User: The target is an ester cyclase from Actinomycetes.

Target sequence: MPQESELKTRVRQVWHAVWDDGDVDALDSLLADDFERTAHGSTHPLSAAEFKDAVRTTREAFPDLTTTVEDLIEQDGHLAIYWSSTGTHRNEFFGVPATNRQVNTYGSNFCTFTDGRLSKERVTWDPRQLLTALGITSLGDD

Starting nanobody, numbered sequentially: DVQLQASGGGSVQAGGSLRLSCVASQNVSDFYGMGWYRQVPGSQRERVALIIFGIISYAGSVEGRFTISRDNAKNSIYLQMNNLKPEDSAVYYCRAYRARSYWGQGTQVTVSS

Folding the sequences together gives this model.
Amino acid sequence: MPQESELKTRVRQVWHAVWDDGDVDALDSLLADDFERTAHGSTHPLSAAEFKDAVRTTREAFPDLTTTVEDLIEQDGHLAIYWSSTGTHRNEFFGVPATNRQVNTYGSNFCTFTDGRLSKERVTWDPRQLLTALGITSLGDD
Amino acid sequence: DVQLQASGGGSVQAGGSLRLSCVASQNVSDFYGMGWYRQVPGSQRERVALIIFGIISYAGSVEGRFTISRDNAKNSIYLQMNNLKPEDSAVYYCRAYRARSYWGQGTQVTVSS
Repeated sequence: MPQESELKTRVRQVWHAVWDDGDVDALDSLLADDFERTAHGSTHPLSAAEFKDAVRTTREAFPDLTTTVEDLIEQDGHLAIYWSSTGTHRNEFFGVPATNRQVNTYGSNFCTFTDGRLSKERVTWDPRQLLTALGITSLGDD
Repeated sequence: DVQLQASGGGSVQAGGSLRLSCVASQNVSDFYGMGWYRQVPGSQRERVALIIFGIISYAGSVEGRFTISRDNAKNSIYLQMNNLKPEDSAVYYCRAYRARSYWGQGTQVTVSS
């Protein structure tokens, strides 16, 4: 296996602590003071505190959430993360009571580091996979 | 702290129309989702109409009769309810999604035969 950079190793460790273990304060070692997170066409970014809330909200609905970092690509202060996630829908999410269905999703994050700290994260993922699994949308017409 | 104020409920005969409004204390463009839910006594709140991640979704029971819309200039979402039926009688709530979700106070809709 090629040796991973210190940055990739740190990202894997923090990502696991945050998403899989719910230790949202692990983000404090990674995020820049001016950190911004955007996803799915949103023009209003989340702060670090809001990102922690979003993790907590997701894990409340999917307490067994696990996330796999499938690939990491680093160049010139940028890091691309390709990830997949699995969880069981155990509590209300988007107005849908627990279905006990397993939900699988995947996506990618484009991350910008400034002075060794994560300053911007842009998430690209297809929310239709999640919405369809929850029964909010259906695949195709009847 | 996000505040949502729903209004526009009332009494109407079957076949009539009502328009609900929900005004947010923050710009509605700040939320990745907003929608309408309804509840009859003794039941869970059920999704009626939702705009989420740019996708509009309706419960099957209201599709074709209800229309959700958003007016960013007025910081509002609306629910146009046409061809109302007695089974549409409920308390209607708006909800907004950002890092967490927020509920508005309910507005009663009563449809008589």

Advisor: All the structures and binding outcomes here are predicted by computation, not measured.

User: What does R100->P in the binder's CDR3 do?

Advisor: It is predicted to be strongly deleterious. R100 only grazes target T57, and with proline there is no reliable pose. So small a contact hardly explains the loss, but proline restricts the backbone and may distort the loop. The starting design remains the reference.

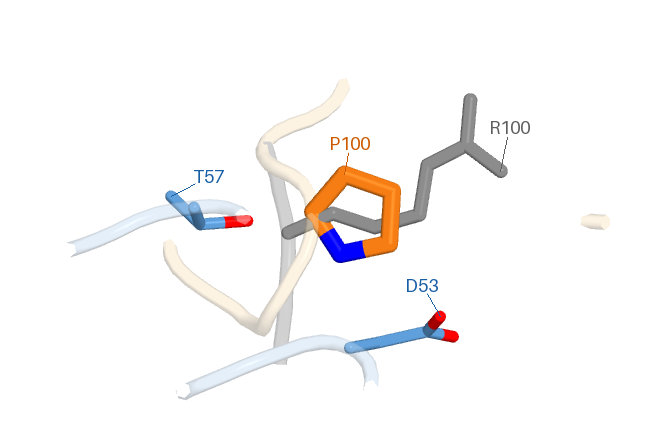
R100->P is laid onto the earlier pose near target D53 and T57, with the old side chain gray, the new one orange and target residues blue. In every panel, a dashed line is a polar contact in that particular model; the description keeps to bonds found in a majority of the models.

User: How about Y97->W with A99->E, both in CDR3?

Advisor: Computed binding goes up, and this variant becomes the reference. Y97 rests on target F94, while the larger W97 covers G95 too. E99 keeps alanine's packing on target E50 and backbone hydrogen bond to T57, and adds L46, D53 and A54. The broader contact may outweigh placing an acid near acidic E50 and D53, though neither edit is tested alone. Elsewhere, binder S29 and D30 gain hydrogen bonds to target T43 and S42, while binder Y37 loses its hold on F94 and G95.

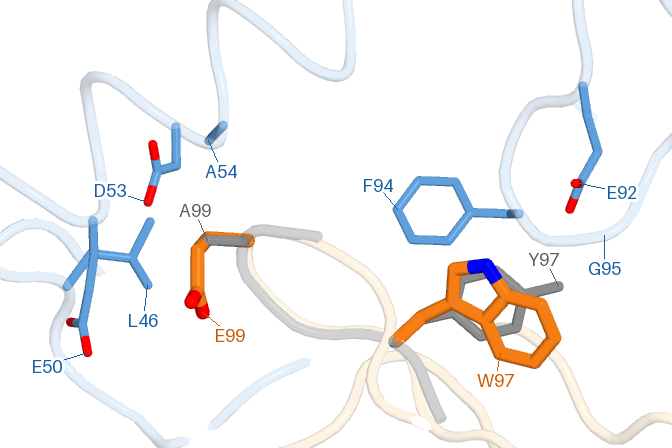
Y97->W and A99->E are shown with target L46, E50, D53, A54, F94 and G95.

User: What if S29->N in CDR1 is paired with R100->N?

Advisor: The predicted effect is strongly negative. S29 hydrogen-bonds to target T43, whereas N29 has no stable partner. N100 settles against target A54, but the pose shifts and binder D30 leaves target S42 and H44. A loosened CDR1 is a plausible cause, though either edit could be responsible.

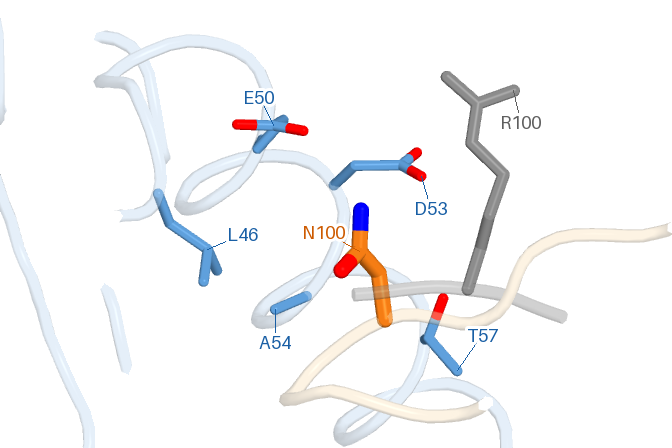
R100->N is shown with target E50, D53, A54 and T57.

User: And S29->A with Y32->T, both in CDR1?

Advisor: Together they are predicted to diminish binding sharply. Lacking serine's hydroxyl, A29 holds target T43 only backbone to backbone. T32 still touches target F94 but misses G41 and S42, which the tyrosine reaches. Both edits thin the contact with one target loop, which may explain the drop.

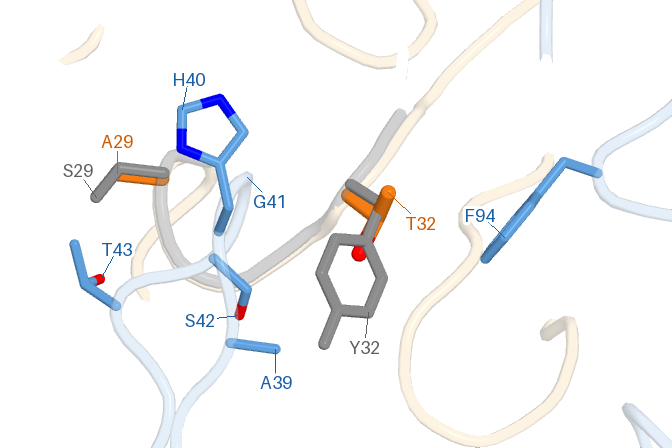
S29->A and Y32->T are shown with target G41, S42, T43 and F94.

User: What happens with R98->F in CDR3?

Advisor: Computed binding goes down steeply. R98 lies against target H44 and forms a salt bridge with E50. Phenylalanine keeps the H44 contact but has no charge to offer E50. The pose also shifts, and binder S29 loses its hydrogen bonds to target T43. The arginine appears to anchor this side of the interface.

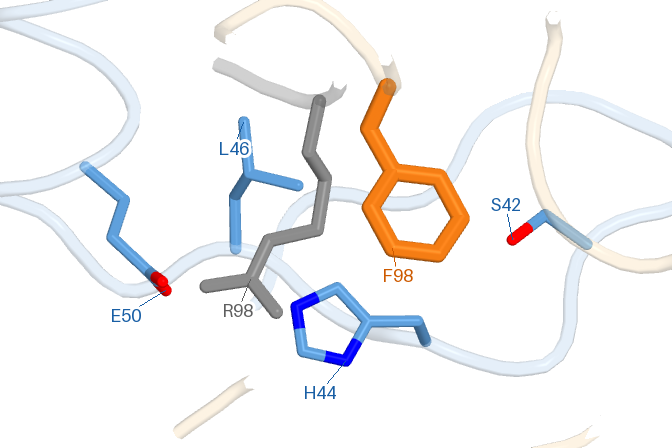
R98->F is shown with target S42, H44, L46 and E50.

User: What about G33->A in CDR1?

Advisor: This edit is predicted to be beneficial, and it joins the reference. Glycine makes no lasting contact, while alanine's methyl group packs against target F94, probably filling a small gap beside the ring. The hydrogen bonds nearby rearrange as well: binder S29 releases target T43, and binder D30 now engages both S42 and T43 through its side chain.

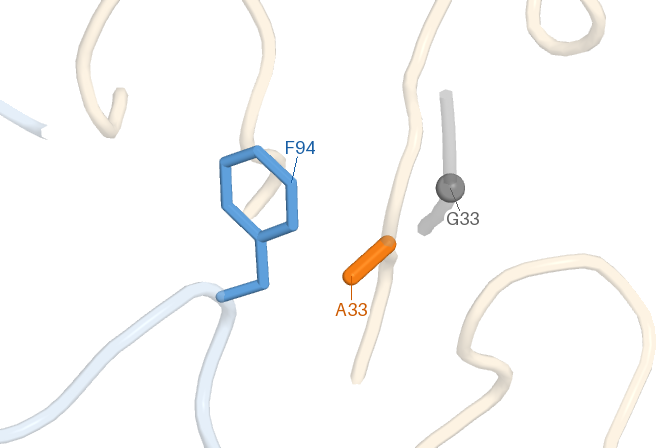
G33->A is shown beside target F94.

User: With A33 in place, how does R98->F fare?

Advisor: It is again predicted to be highly deleterious. The ring moves onto target A39, S42 and L46, giving up arginine's hydrogen bond to H44 and salt bridge to E50. Binder D30 also loses target S42 and H44. New nonpolar contact apparently cannot replace those polar links.

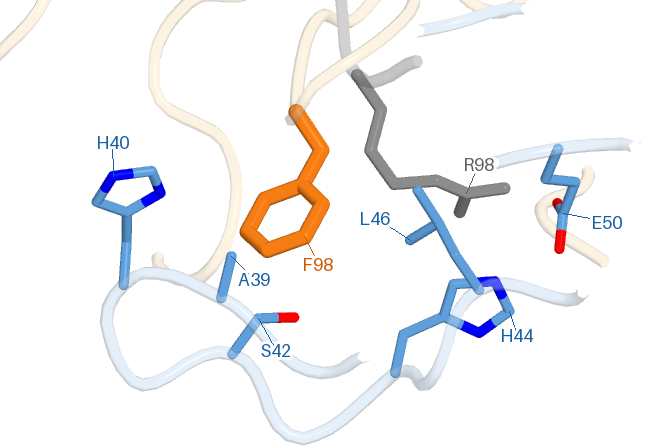
R98->F is shown with target A39, S42, H44, L46 and E50.

User: What do I55->L in CDR2 and E99->R do together?

Advisor: Their predicted effect is severely negative, with no dependable pose. In the reference, I55 sits on target I136 and T137, and E99 lies along L46, E50, D53 and A54. Arginine might seem a better match for those acids, but it is longer and would sit next to the binder's positive R98. Without a pose, and with I55 also changed, the cause stays uncertain.

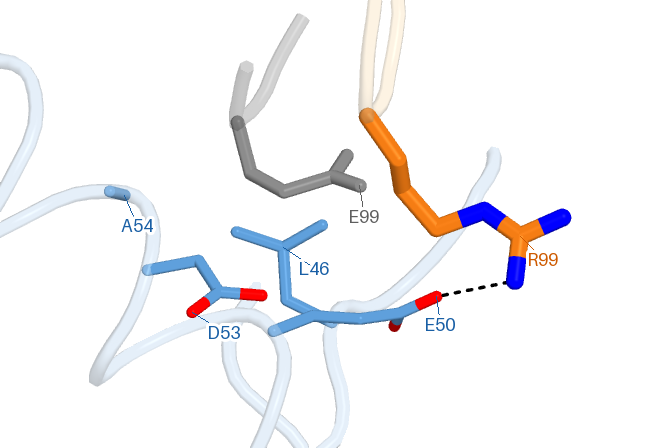
E99->R is shown with target L46, E50, D53 and A54.

User: Suppose D30->T in CDR1 comes with I52->S in CDR2?

Advisor: Computed binding goes down. D30 hydrogen-bonds to target S42 and T43, while T30 manages only a backbone bond to S42 and packing on H44. S52 trades isoleucine's nonpolar contact with target L131 for a hydrogen bond to the F94 backbone. Either loss could account for the decline.

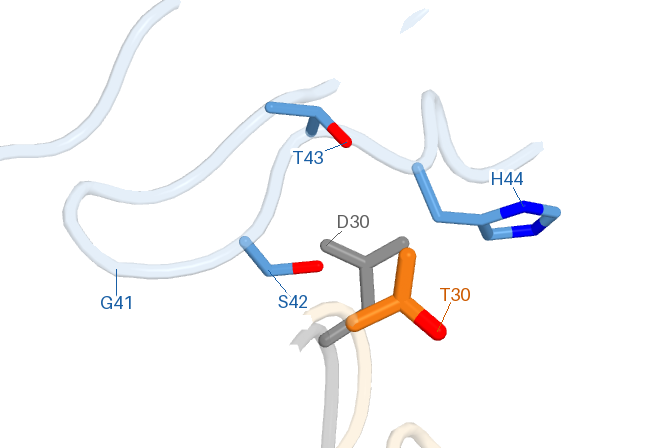
D30->T is shown with target S42, T43 and H44.

User: How about Q26->N in CDR1 with R98->H?

Advisor: The pair is predicted to diminish binding greatly. Binder position 26 just brushes target H44 either way. H98, shorter than arginine and mostly uncharged, lies on target S42 and L46 without the H44 hydrogen bond or E50 salt bridge. The resemblance to R98->F suggests that position 98 is the main cause.

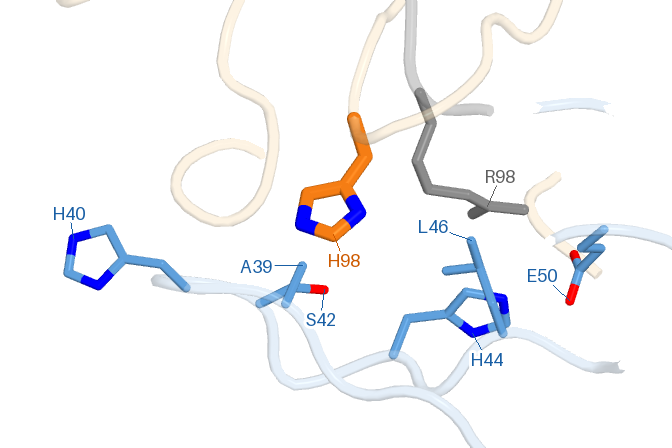
R98->H is shown with target S42, H44, L46 and E50.

User: What about Y32->N with S57->Q in CDR2?

Advisor: This variant is predicted to boost binding, so both edits enter the reference. N32 packs on target F94, as the tyrosine does. S57 has no persistent contact in the preceding reference, and the longer Q57 only skims target I136. These contacts do not explain the gain or show which edit supplies it, but position 32 seems able to do without a ring.

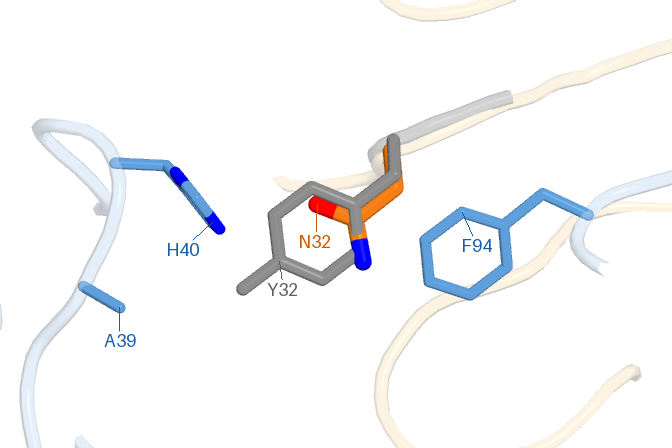
Y32->N is shown with target A39, H40 and F94.

User: And I52->V with R98->L?

Advisor: The predicted effect is negative. The smaller V52 leaves target F94 and L131 for I136. L98 still packs on target H44 but can form neither the hydrogen bond to it nor the salt bridge to E50. That fits the other replacements of R98, although valine may contribute.

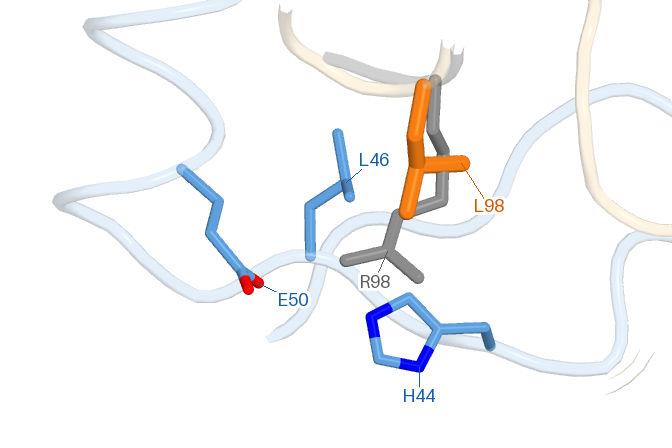
R98->L is shown with target H44, L46 and E50.

User: What comes of L50->A and F53->V, both in CDR2?

Advisor: They are predicted to be deleterious. L50 touches target G95, which alanine does not reach. F53 spans target F94, W125, P127 and L131, while valine keeps only P127 and L131. Binder I52 slips off F94 too. Smaller side chains probably leave this hydrophobic patch underfilled.

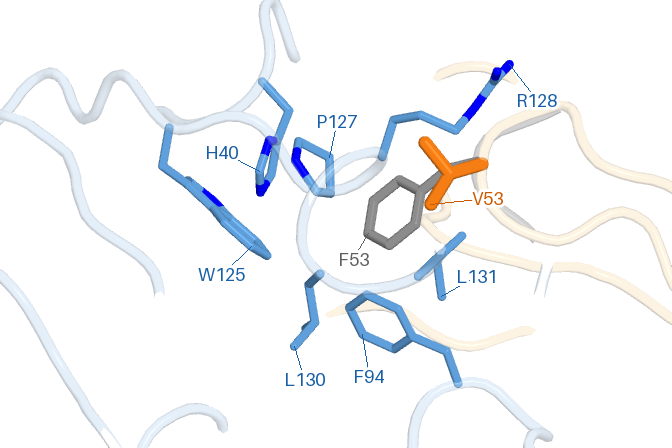
F53->V is shown with target F94, W125, P127 and L131.

User: What about I52->L with I55->V?

Advisor: The combination is predicted to be neutral, and the reference stays as it is. L52 packs on target F94 and L131 just as isoleucine does, while V55 exchanges target I136 for L131. Both positions seem to tolerate a similar aliphatic side chain when the patch remains covered.

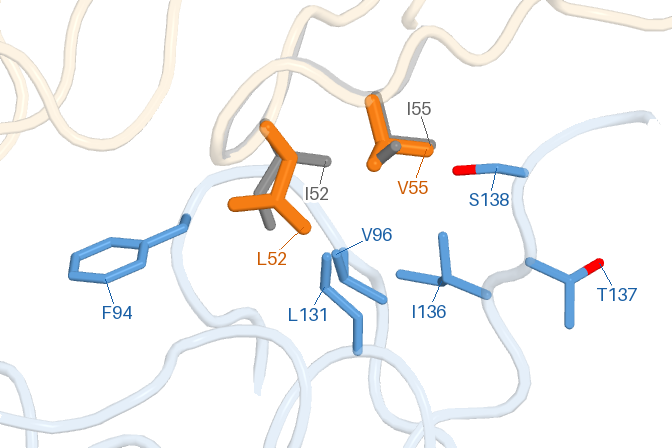
I52->L and I55->V are shown with target F94, L131 and I136.

User: How do D30->Q and F53->L fare?

Advisor: Computed binding goes down. Q30 keeps contact with target H44 but loses aspartate's hydrogen bonds to S42 and T43. L53, like valine, holds target P127 and L131 while missing the aromatic F94 and W125. Binder N27 and R98 also lose hydrogen bonds, to target T43 and H44 respectively. Both parts of the interface lose contact, so neither edit can be singled out.

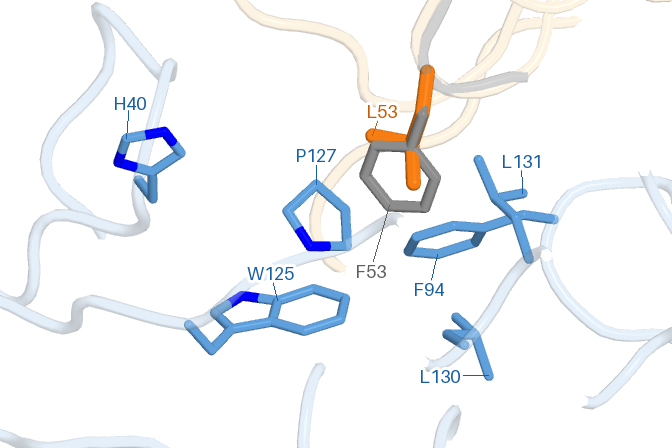
F53->L is shown with target F94, W125, P127 and L131.

User: What if A33->I is combined with W97->V?

Advisor: The predicted effect is heavily negative, and no credible pose emerges. In the reference, A33 and W97 both press on target F94, with W97 also covering G95. Isoleucine may crowd a space that suits a methyl group, while valine removes a broad ring, but there are no new contacts to check this against.

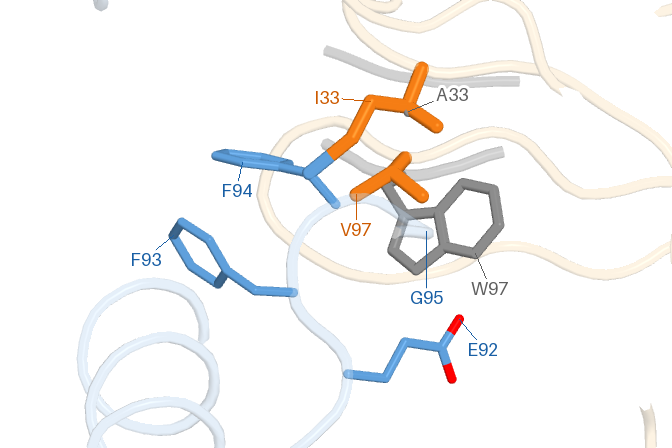
A33->I and W97->V are shown with target E92, F93, F94 and G95.

User: And A33->V with L50->P?

Advisor: This variant is predicted to be strongly deleterious. V33 still touches target F94, but P50 loses leucine's contact with G95. Binder R47 drops its hydrogen bond to the G95 backbone, and binder I52 leaves F94 and L131, although W97 gains contacts with target T57, E92 and F93. Proline may disturb the strand leading into CDR2, or valine's bulk may displace its neighbors.

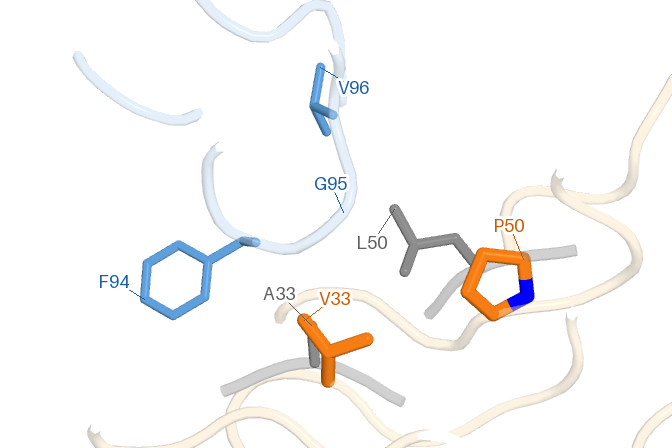
A33->V and L50->P are shown with target F94, G95 and V96.

User: What do D30->Y and I52->A do?

Advisor: Computed binding goes down by a wide margin. Y30 rests on target H44 without aspartate's hydrogen bonds to S42 and T43, and A52 scarcely reaches target F94 and L131. Binder N27 loses its bond to T43, and binder R98 comes away from H44. The polar anchor and the hydrophobic packing probably weaken together.

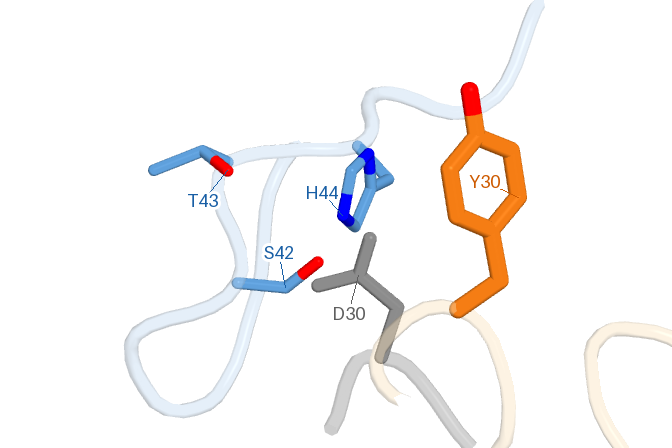
D30->Y is shown with target S42, T43 and H44.

User: Which design is best overall?

Advisor: It is the reference carrying Y32->N, G33->A, S57->Q, Y97->W and A99->E. Its modelled interface is confident, and its predicted binding is far better than the starting design's.

Final sequence: DVQLQASGGGSVQAGGSLRLSCVASQNVSDFNAMGWYRQVPGSQRERVALIIFGIIQYAGSVEGRFTISRDNAKNSIYLQMNNLKPEDSAVYYCRAWRERSYWGQGTQVTVSS

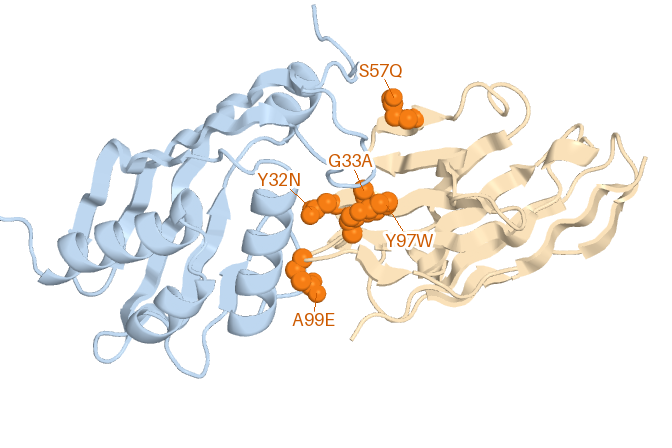
The whole final complex is shown with the target pale blue, the binder pale orange and side chains that differ from the start as orange spheres.

User: What does this target want from a binder?

Advisor: The predictions favor close packing around target F94 and its hydrophobic neighbors. That means a small alanine at binder position 33, tryptophan at 97, leucine at 50, isoleucine or leucine at 52, and a phenylalanine at 53 that reaches target W125, P127 and L131.

They also favor specific polar partners: binder R98 for target H44 and E50, and binder D30 for target S42 and T43. Binder R95 and Y37 meet target E92, though neither is varied here. Binder E99 is accommodated along the target helix bearing E50 and D53, despite the like charges.

The predictions argue against replacing R98 or putting proline at 100. They also disfavor replacing D30, shrinking 50, 52, 53 or 97, enlarging 33 beyond alanine, and placing arginine at 99 or proline at 50, though those lessons come from paired edits and are less certain.